The site on this target, a three-helix bundle dimerization domain-containing protein from Arthrobacter, posed a mixed chemical problem. Leucines, a tyrosine and a histidine lay on helices among acidic and basic side chains, beside a loop containing glycine, proline and valine. A binder had to cover nonpolar surface while accommodating charges and backbone groups that would otherwise bond with water.

Target sequence: MTGEDEARALVAVINNLSERFPEMPRPDIESVVAEEHGNLNGGPVRDYVPLLVEHAAKKRLTKLAAEVRVSGGLSSVLARKQPAVDNP

Starting design, an 81-residue helical minibinder: DRERRVIRRHLAQFLLDLQGDSDEGIADRLIAIVRKFTPREKRLFVEALEEAVETTGDLSPAAIELAERIVRAIEAQLAAQ

Backbone model:
């Protein structure tokens, strides 16, 4: 697996997670994926890494989504001040 | 050795994330990915996975069962090559 193939796989992971967690801003999902990806650096073969990243990120995002709900609906306020990218 | 240790570390985190949850779809996806590995890479992955199961505490029965299923599938791939 090339670095370009791995990067494409991670974009697909982010897209899948965005569909699963529509309440989460995409930049937050990207940050979680990037962190999990960094935790899985190295190794002689990396083809399984994007799958493991997706799995770890899903677990974290489930917890984060619950925390956003506990913060008293601050997620609705997040729509007023978006990070750099506001995707459709 | 060093290569196996890295893969083992990755797999230990994955197995711990499976505690309390079973996902046969993820096992099938891993098995399909590993099918494309060389025989040497398959053996390295299996050894790393077995070591992760043996050395990682607090794995759920579901995680252990899933790891065993993956090992058996990869060993079957090796036997066919």
């Amino acid at each position: 697996m090339t670095g370009e193939d791995e990067a494409r796989a991670l974009v697909a992971v982010i897209n899948n997670l965005s569909e699963r967690f529509p309440e989460m801003p995409r930049p937050d999902i990207e940050s979680v994926v990037a962190e999990e990806h960094g935790n899985l650096n190295g190794g002689p073969v990396r083809d399984y890494v994007p799958l493991l990243v997706e799995h770890a990120a899903k677990k974290r995002l489930t917890k984060l989504a619950a925390e956003v709900r506990v913060s008293g609906g601050l997620s609705s306020v997040l729509a007023r001040k978006q990070p750099a990218v506001d995707n459709p | 050795d060093r290569e196996r240790r890295v893969i083992r570390r990755h797999l230990a985190q994955f197995l711990l994330d499976l505690q309390g949850d079973s996902d046969e779809g993820i096992a099938d996806r891993l098995i399909a990915i590993v099918r494309k590995f060389t025989p040497r890479e398959k053996r390295l992955f299996v050894e790393a996975l077995e070591e992760a199961v043996e050395t990682t505490g607090d794995l759920s029965p579901a995680a252990i069962e899933l790891a065993e299923r993956i090992v058996r599938a990869i060993e079957a791939q090796l036997a066919a090559q």

All structures and binding outcomes here came from prediction, not measurement. Each mutant carried replacements in the binder and was compared with the baseline, the best design up to that point.

## Mutant 1

Tyrosine in place of Glu3, valine in place of Ile7 and tryptophan in place of Arg29 made for a far worse predicted binder. Glu3 and Ile7 had rested on target Pro44, while Arg29 had covered target Leu51 and paired with target Glu54. The mutant could not be placed reliably, so its contacts offered no explanation.

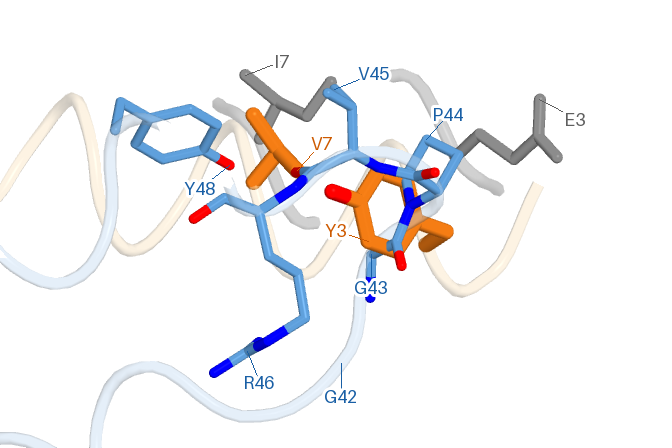
Tyrosine in place of Glu3 and valine in place of Ile7, overlaid on the baseline pose near target Pro44, with old side chains gray, new ones orange and target residues blue. Dashes in these pictures mark polar contacts in a single prediction; the text goes by what most predictions agree on, which may be fewer bonds.

## Mutant 2

Our model estimated that alanine in place of Ile7, leucine in place of Ile26 and tyrosine in place of Phe37 greatly diminished binding. Leu26 and Tyr37 kept their predecessors' partners, but the small Ala7 left target Pro44 and only grazed target Tyr48. Binder Asp17 also lost its salt bridge to target Lys59. Either loss may have contributed.

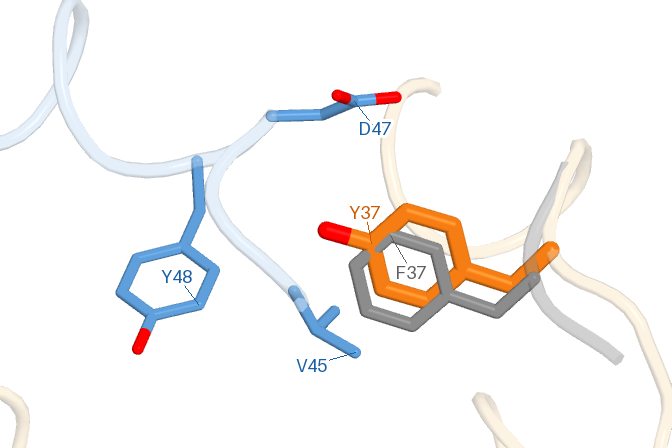
Tyrosine in place of Phe37, beside target Val45, Asp47 and Tyr48.

## Mutant 3

Arginine in place of Gln13, lysine in place of Glu41 and methionine in place of Gln77 put predicted binding above the baseline. Gln13 had scarcely reached the target, whereas the longer, positive Arg13 formed a salt bridge with target Glu36 and lay against target Asn39. Lys41 kept the contact with target Val45 and possibly relieved repulsion from target Asp47. Met77 made no lasting contact.

Binder Ile7 moved from target Pro44 to Val45, and binder Asp17 traded its salt bridge with target Lys59 for a backbone hydrogen bond. All three replacements were carried forward.

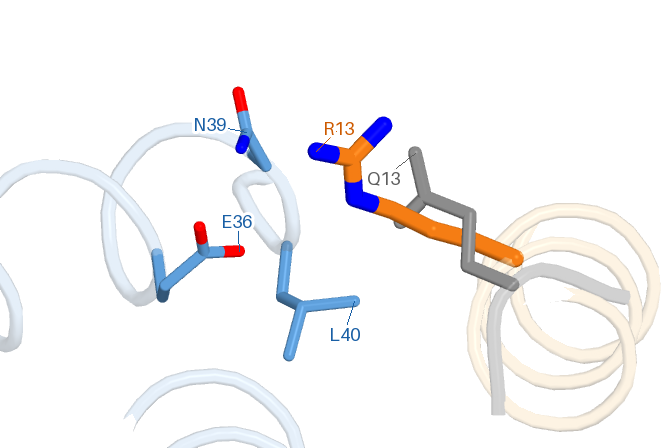
Arginine in place of Gln13, beside target Glu36, Asn39 and Leu40.

## Mutant 4

With tyrosine in place of Phe14, glutamate in place of Asp17 and histidine in place of Phe45, computed binding strength shrank sharply. The pose shifted: Tyr14 kept target Leu52 but left target His55 for the target's Leu40, Val45 and Tyr48, and the backbone hydrogen bond at position 17 moved from target Lys59 to His55. His45 added a hydrogen bond to target Tyr48, which apparently could not offset the rearrangement.

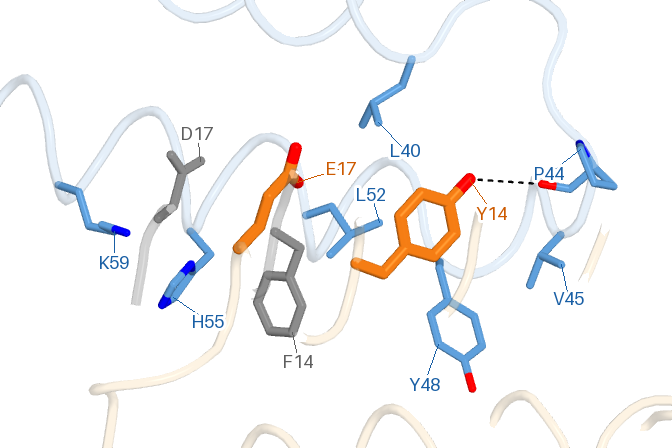
Tyrosine in place of Phe14 and glutamate in place of Asp17, among target Tyr48, Leu52, His55 and Lys59.

## Mutant 5

Predicted binding with valine in place of Ile7, glutamate in place of Leu18 and serine in place of Asp21 worsened. Valine, one carbon smaller, retained target Tyr48 but lost target Val45. Glu18 only brushed target His55, where leucine had packed, and Ser21 gave up a marginal contact with target Lys59. Reduced nonpolar packing was a plausible cause.

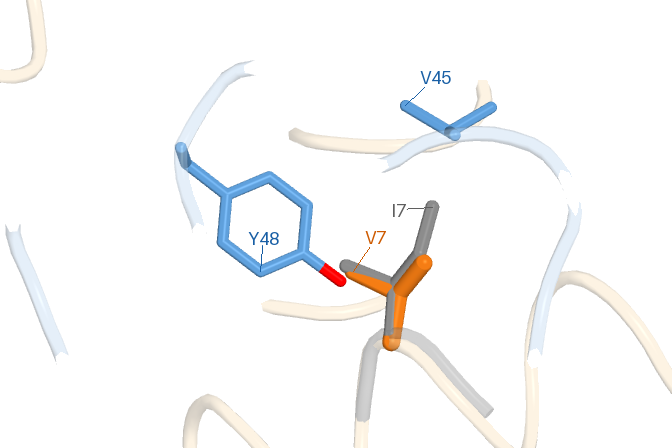
Valine in place of Ile7, beside target Val45 and Tyr48.

## Mutant 6

Glutamine in place of Glu3, threonine in place of Ile7 and tyrosine in place of Lys41 made for a much poorer binder in the model. Gln3 gained a hydrogen bond to the backbone of target Val45, and Tyr41 still touched that valine but carried no charge. Thr7 exchanged packing against target Val45 and Tyr48 for a hydrogen bond to the tyrosine. The added polar bonds seemingly did not repay the lost packing or charge.

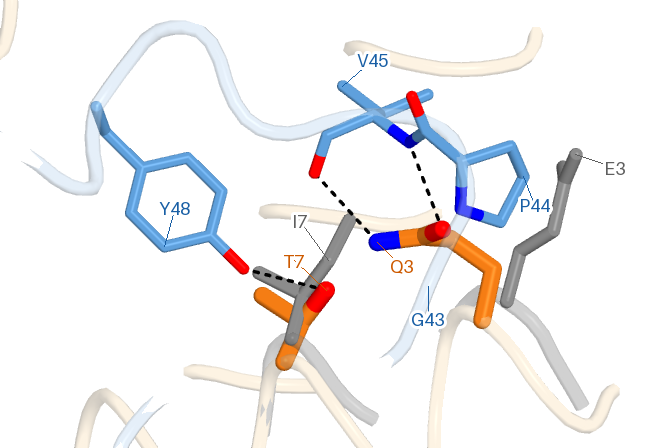
Glutamine in place of Glu3 and threonine in place of Ile7, near target Pro44, Val45 and Tyr48.

## Mutant 7

Leucine in place of Ile7, tyrosine in place of Leu16 and serine in place of Phe37 were estimated to diminish binding severely. Serine lost the ring's contacts with target Val45 and Asp47, and Leu7 also let go of that valine, suggesting that the target loop was left poorly covered. Binder Arg9 lost its hydrogen bond to the backbone of target Asn41, while position 16 stayed out of contact.

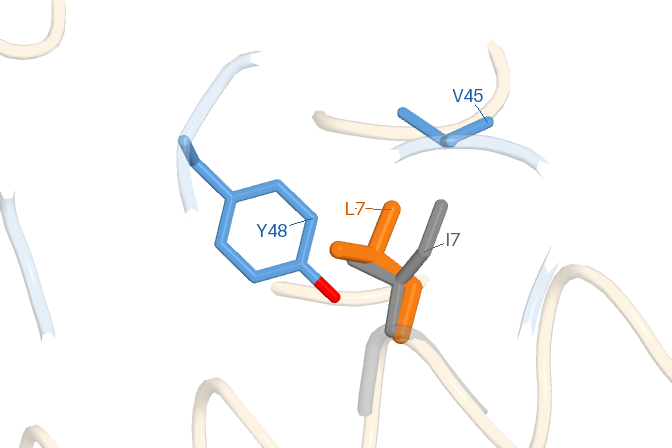
Leucine in place of Ile7, beside target Val45 and Tyr48.

## Mutant 8

Isoleucine in place of Leu18, asparagine in place of Asp21 and asparagine in place of Arg29 left predicted binding about level with the baseline, which was retained. Asn29 still met target Leu51 but formed no salt bridge with target Glu54. Ile18 loosened the contact with target His55, and Asn21 lost a faint one with target Lys59. These interactions appeared dispensable, as salt bridges competing with water often are.

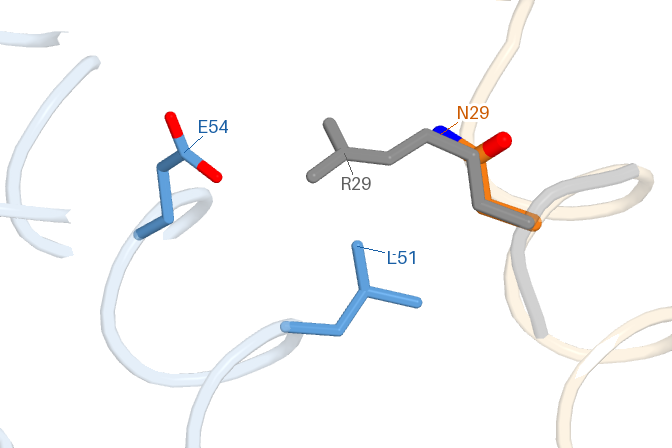
Asparagine in place of Arg29, beside target Leu51 and Glu54.

## Mutant 9

With arginine in place of Leu11, tyrosine in place of Arg29 and phenylalanine in place of Lys41, expected binding strength fell steeply. Leu11 had grazed target Leu52, Arg29 had met target Leu51 and Glu54, and Lys41 had touched target Val45. No trustworthy arrangement of the complex emerged, so the cause remained unresolved.

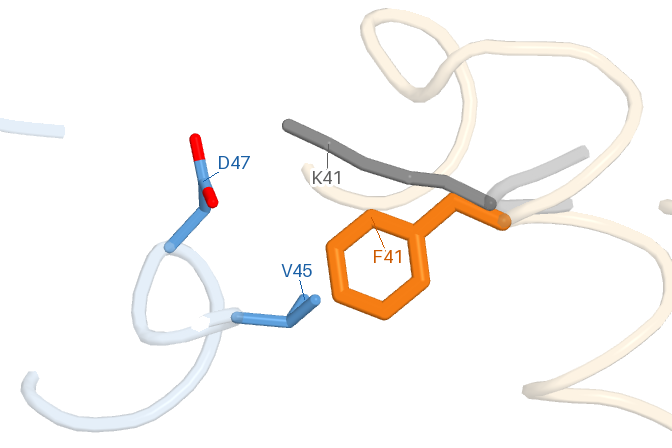
Phenylalanine in place of Lys41, overlaid on the baseline pose beside target Val45 and Asp47.

## Mutant 10

Modelled binding with lysine in place of Arg9, isoleucine in place of Arg13 and glutamine in place of Phe45 worsened greatly. Lys9 did not reproduce arginine's hydrogen bond to the backbone of target Asn41, and Ile13 lost target Glu36 and Asn39. Gln45 hydrogen-bonded to target Tyr48, but binder Ile7 left that ring and binder His10 lost its bond to the backbone of target Leu40. The binder's first helix had probably lost too many anchors.

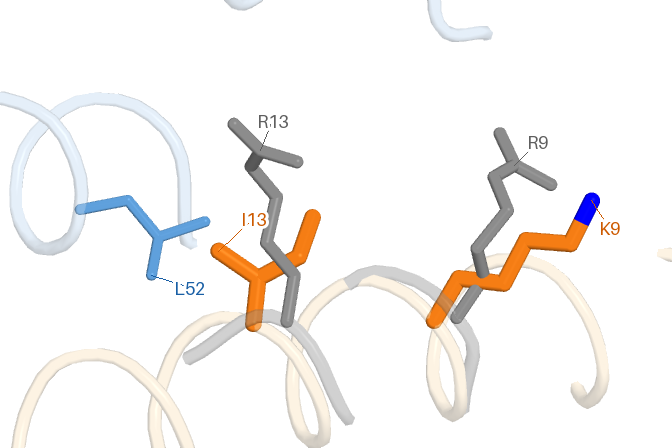
Isoleucine in place of Arg13 and lysine in place of Arg9, with target Leu52 drawn and the old binder overlaid on the new pose.

## Mutant 11

Aspartate in place of Glu3, methionine in place of Phe14 and tryptophan in place of Leu44 made for a far weaker predicted binder. Asp3 stayed on target Pro44, and Trp44 packed against target Val45, which leucine had hardly reached. Met14 retained target Leu52 but not target His55. Losing that contact between rings may have mattered, although the contacts did not fully explain so large a decline.

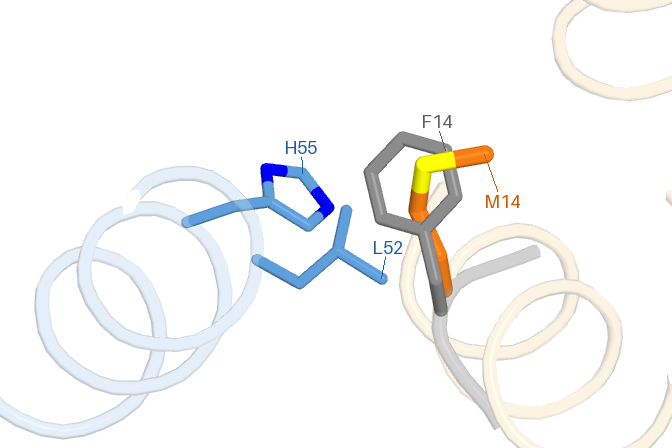
Methionine in place of Phe14, beside target Leu52 and His55.

## Mutant 12

Our model estimated that alanine in place of Glu3, glutamine in place of Asp17 and arginine in place of Ile64 boosted binding. Ala3 sufficed to touch target Pro44, Gln17 exchanged a backbone hydrogen bond with target Lys59 for packing against target Ala56, and position 64 remained out of steady contact. Binder Lys41 gained a salt bridge to target Asp47. Each replacement shifted the binder's charge in the positive direction, perhaps suiting the site's acidic residues. All three entered the baseline.

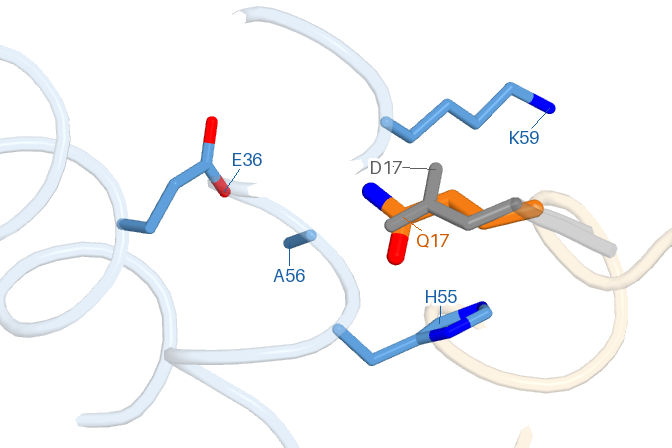
Glutamine in place of Asp17, near target Glu36, His55, Ala56 and Lys59.

## Mutant 13

Aspartate in place of Glu24, lysine in place of Arg29 and glutamine in place of Lys41 put computed binding below the baseline. Unlike Glu24, Asp24 formed salt bridges with target Arg20 and Lys58. However, Lys29 lost the bridge to target Glu54, Gln41 lost that to target Asp47, and binder Ile7 left target Val45. Since mutant 8 had tolerated the first loss, the latter two were likelier causes.

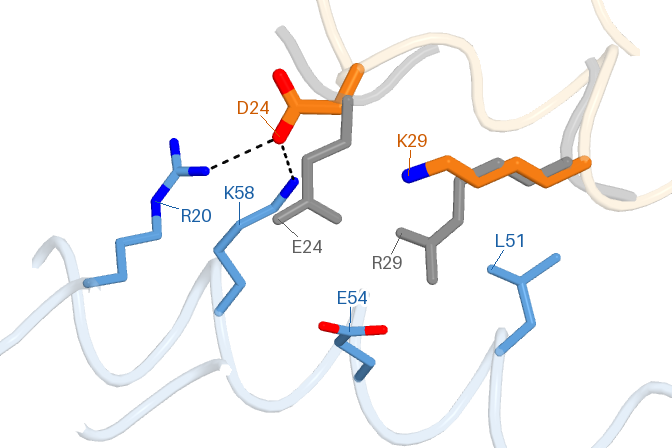
Lysine in place of Arg29 and aspartate in place of Glu24, near target Arg20, Leu51, Glu54 and Lys58.

## Mutant 14

With leucine in place of Val6, phenylalanine in place of Ile7 and arginine in place of Glu24, predicted binding strength shrank drastically. Val6 had spanned target Gly42 and Gly43, whereas leucine met only the second. Phe7 added target Pro44 to its partners, Arg24 made no stable contact, and binder Lys41 lost its bridge to target Asp47. The extra bulk may have disturbed a close fit against the loop.

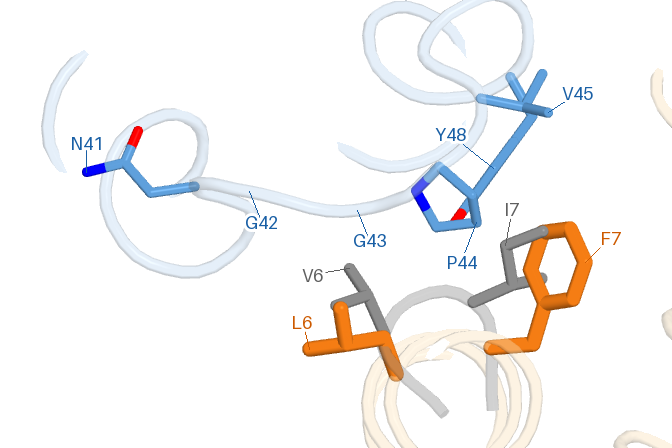
Phenylalanine in place of Ile7 and leucine in place of Val6, along target Gly42, Gly43, Pro44, Val45 and Tyr48.

## Mutant 15

Expected binding with isoleucine in place of Val6, leucine in place of His10 and histidine in place of Lys41 worsened sharply. His10 had hydrogen-bonded to target Tyr48 and the backbone of target Leu40 and Asn41. Leucine, whose side chain cannot form such bonds, merely rested on target Leu40. Ile6 kept both target glycines, but His41 lacked the bridge to target Asp47, and binder Ile7 lost its packing. The missing polar network plausibly contributed.

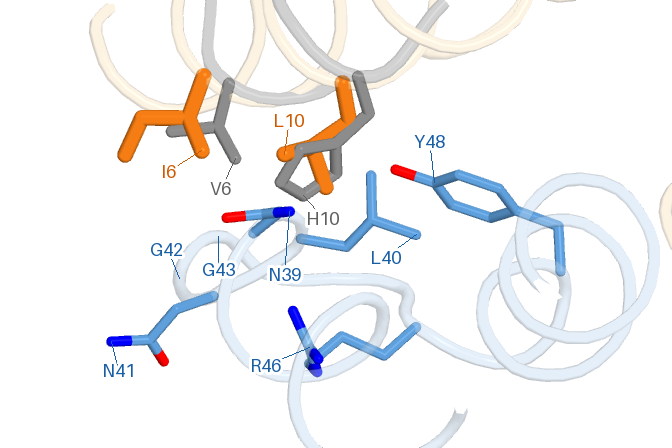
Leucine in place of His10 and isoleucine in place of Val6, near target Leu40, Asn41, Gly42, Gly43 and Tyr48.

## Mutant 16

Histidine in place of Arg9, alanine in place of Gln17 and alanine in place of Asp23 made for a worse modelled binder. The shorter His9 no longer bonded to the backbone of target Asn41, and Ala23 could not keep aspartate's salt bridge with target Lys58. Ala17 swapped packing against target Ala56 for a backbone hydrogen bond with target Lys59. Any of these changes could have been responsible.

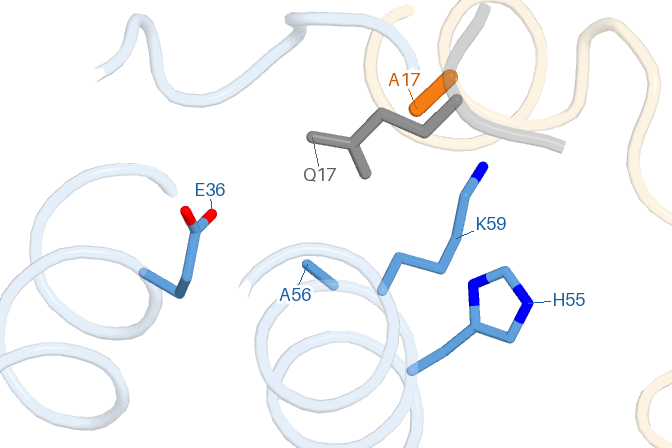
Alanine in place of Gln17, near target Glu36, His55, Ala56 and Lys59.

## Mutant 17

Lysine in place of Glu24, valine in place of Ile33 and phenylalanine in place of Lys41 were predicted to diminish binding. Val33 kept target Asp47 and Tyr48 but fell short of target Leu51, Phe41 could not form the bridge to target Asp47, and binder Ile7 left target Val45. Position 24 stayed unengaged. A new salt bridge between binder Asp23 and target Lys59 apparently did not compensate.

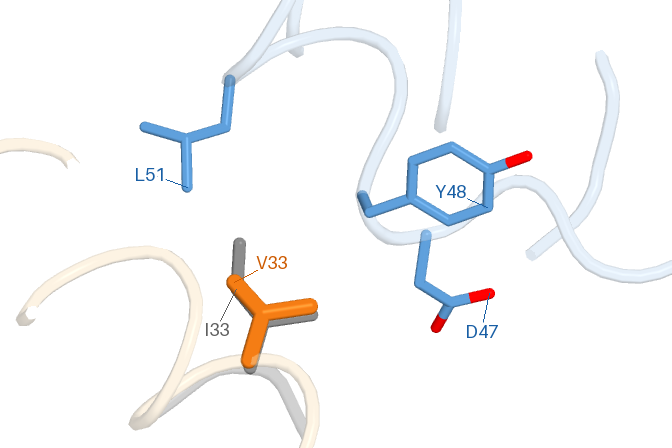
Valine in place of Ile33, beside target Asp47, Tyr48 and Leu51.

## Design and site preferences

The best predicted binder was mutant 12, which differed from the start by Ala3, Arg13, Gln17, Lys41, Arg64 and Met77, and whose interface was modelled with confidence.

Its sequence: DRARRVIRRHLARFLLQLQGDSDEGIADRLIAIVRKFTPRKKRLFVEALEEAVETTGDLSPAARELAERIVRAIEAMLAAQ

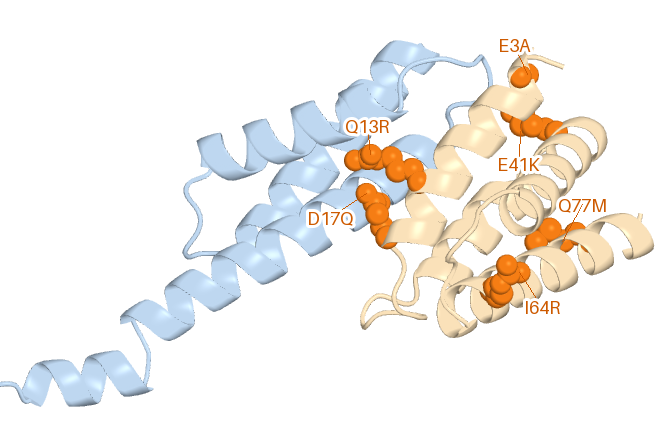
The whole final complex, with the target pale blue, the binder pale orange and side chains that differ from the start as orange spheres.

Because replacements always came in threes, preferences at single positions remained inferences. The predictions favored a closely fitted nonpolar face on the binder: Val6 against the target's loop glycines, Ile7 across target Val45 and Tyr48, and Ile26, Leu30 and Ile33 around target Leu51. They also favored phenylalanine at binder positions 14, 37 and 45, against target Leu52 and His55, Val45 and Asp47, and Tyr48, respectively.

Around that face, they favored binder Arg9 and His10 for hydrogen bonds to the target backbone, and positive side chains at binder positions 13 and 41 opposite target Glu36 and Asp47. Neutral residues at binder positions 3 and 17, and binder Asp23 opposite target Lys58, completed the preferred pattern. The salt bridge to target Glu54 appeared optional.

The predictions argued against resizing or reshaping binder Ile7, replacing the three phenylalanines or His10, and removing the positive charge at binder position 13 or 41. New hydrogen bonds or salt bridges repeatedly failed to rescue predicted binding when packing against target Val45 or Tyr48 was lost.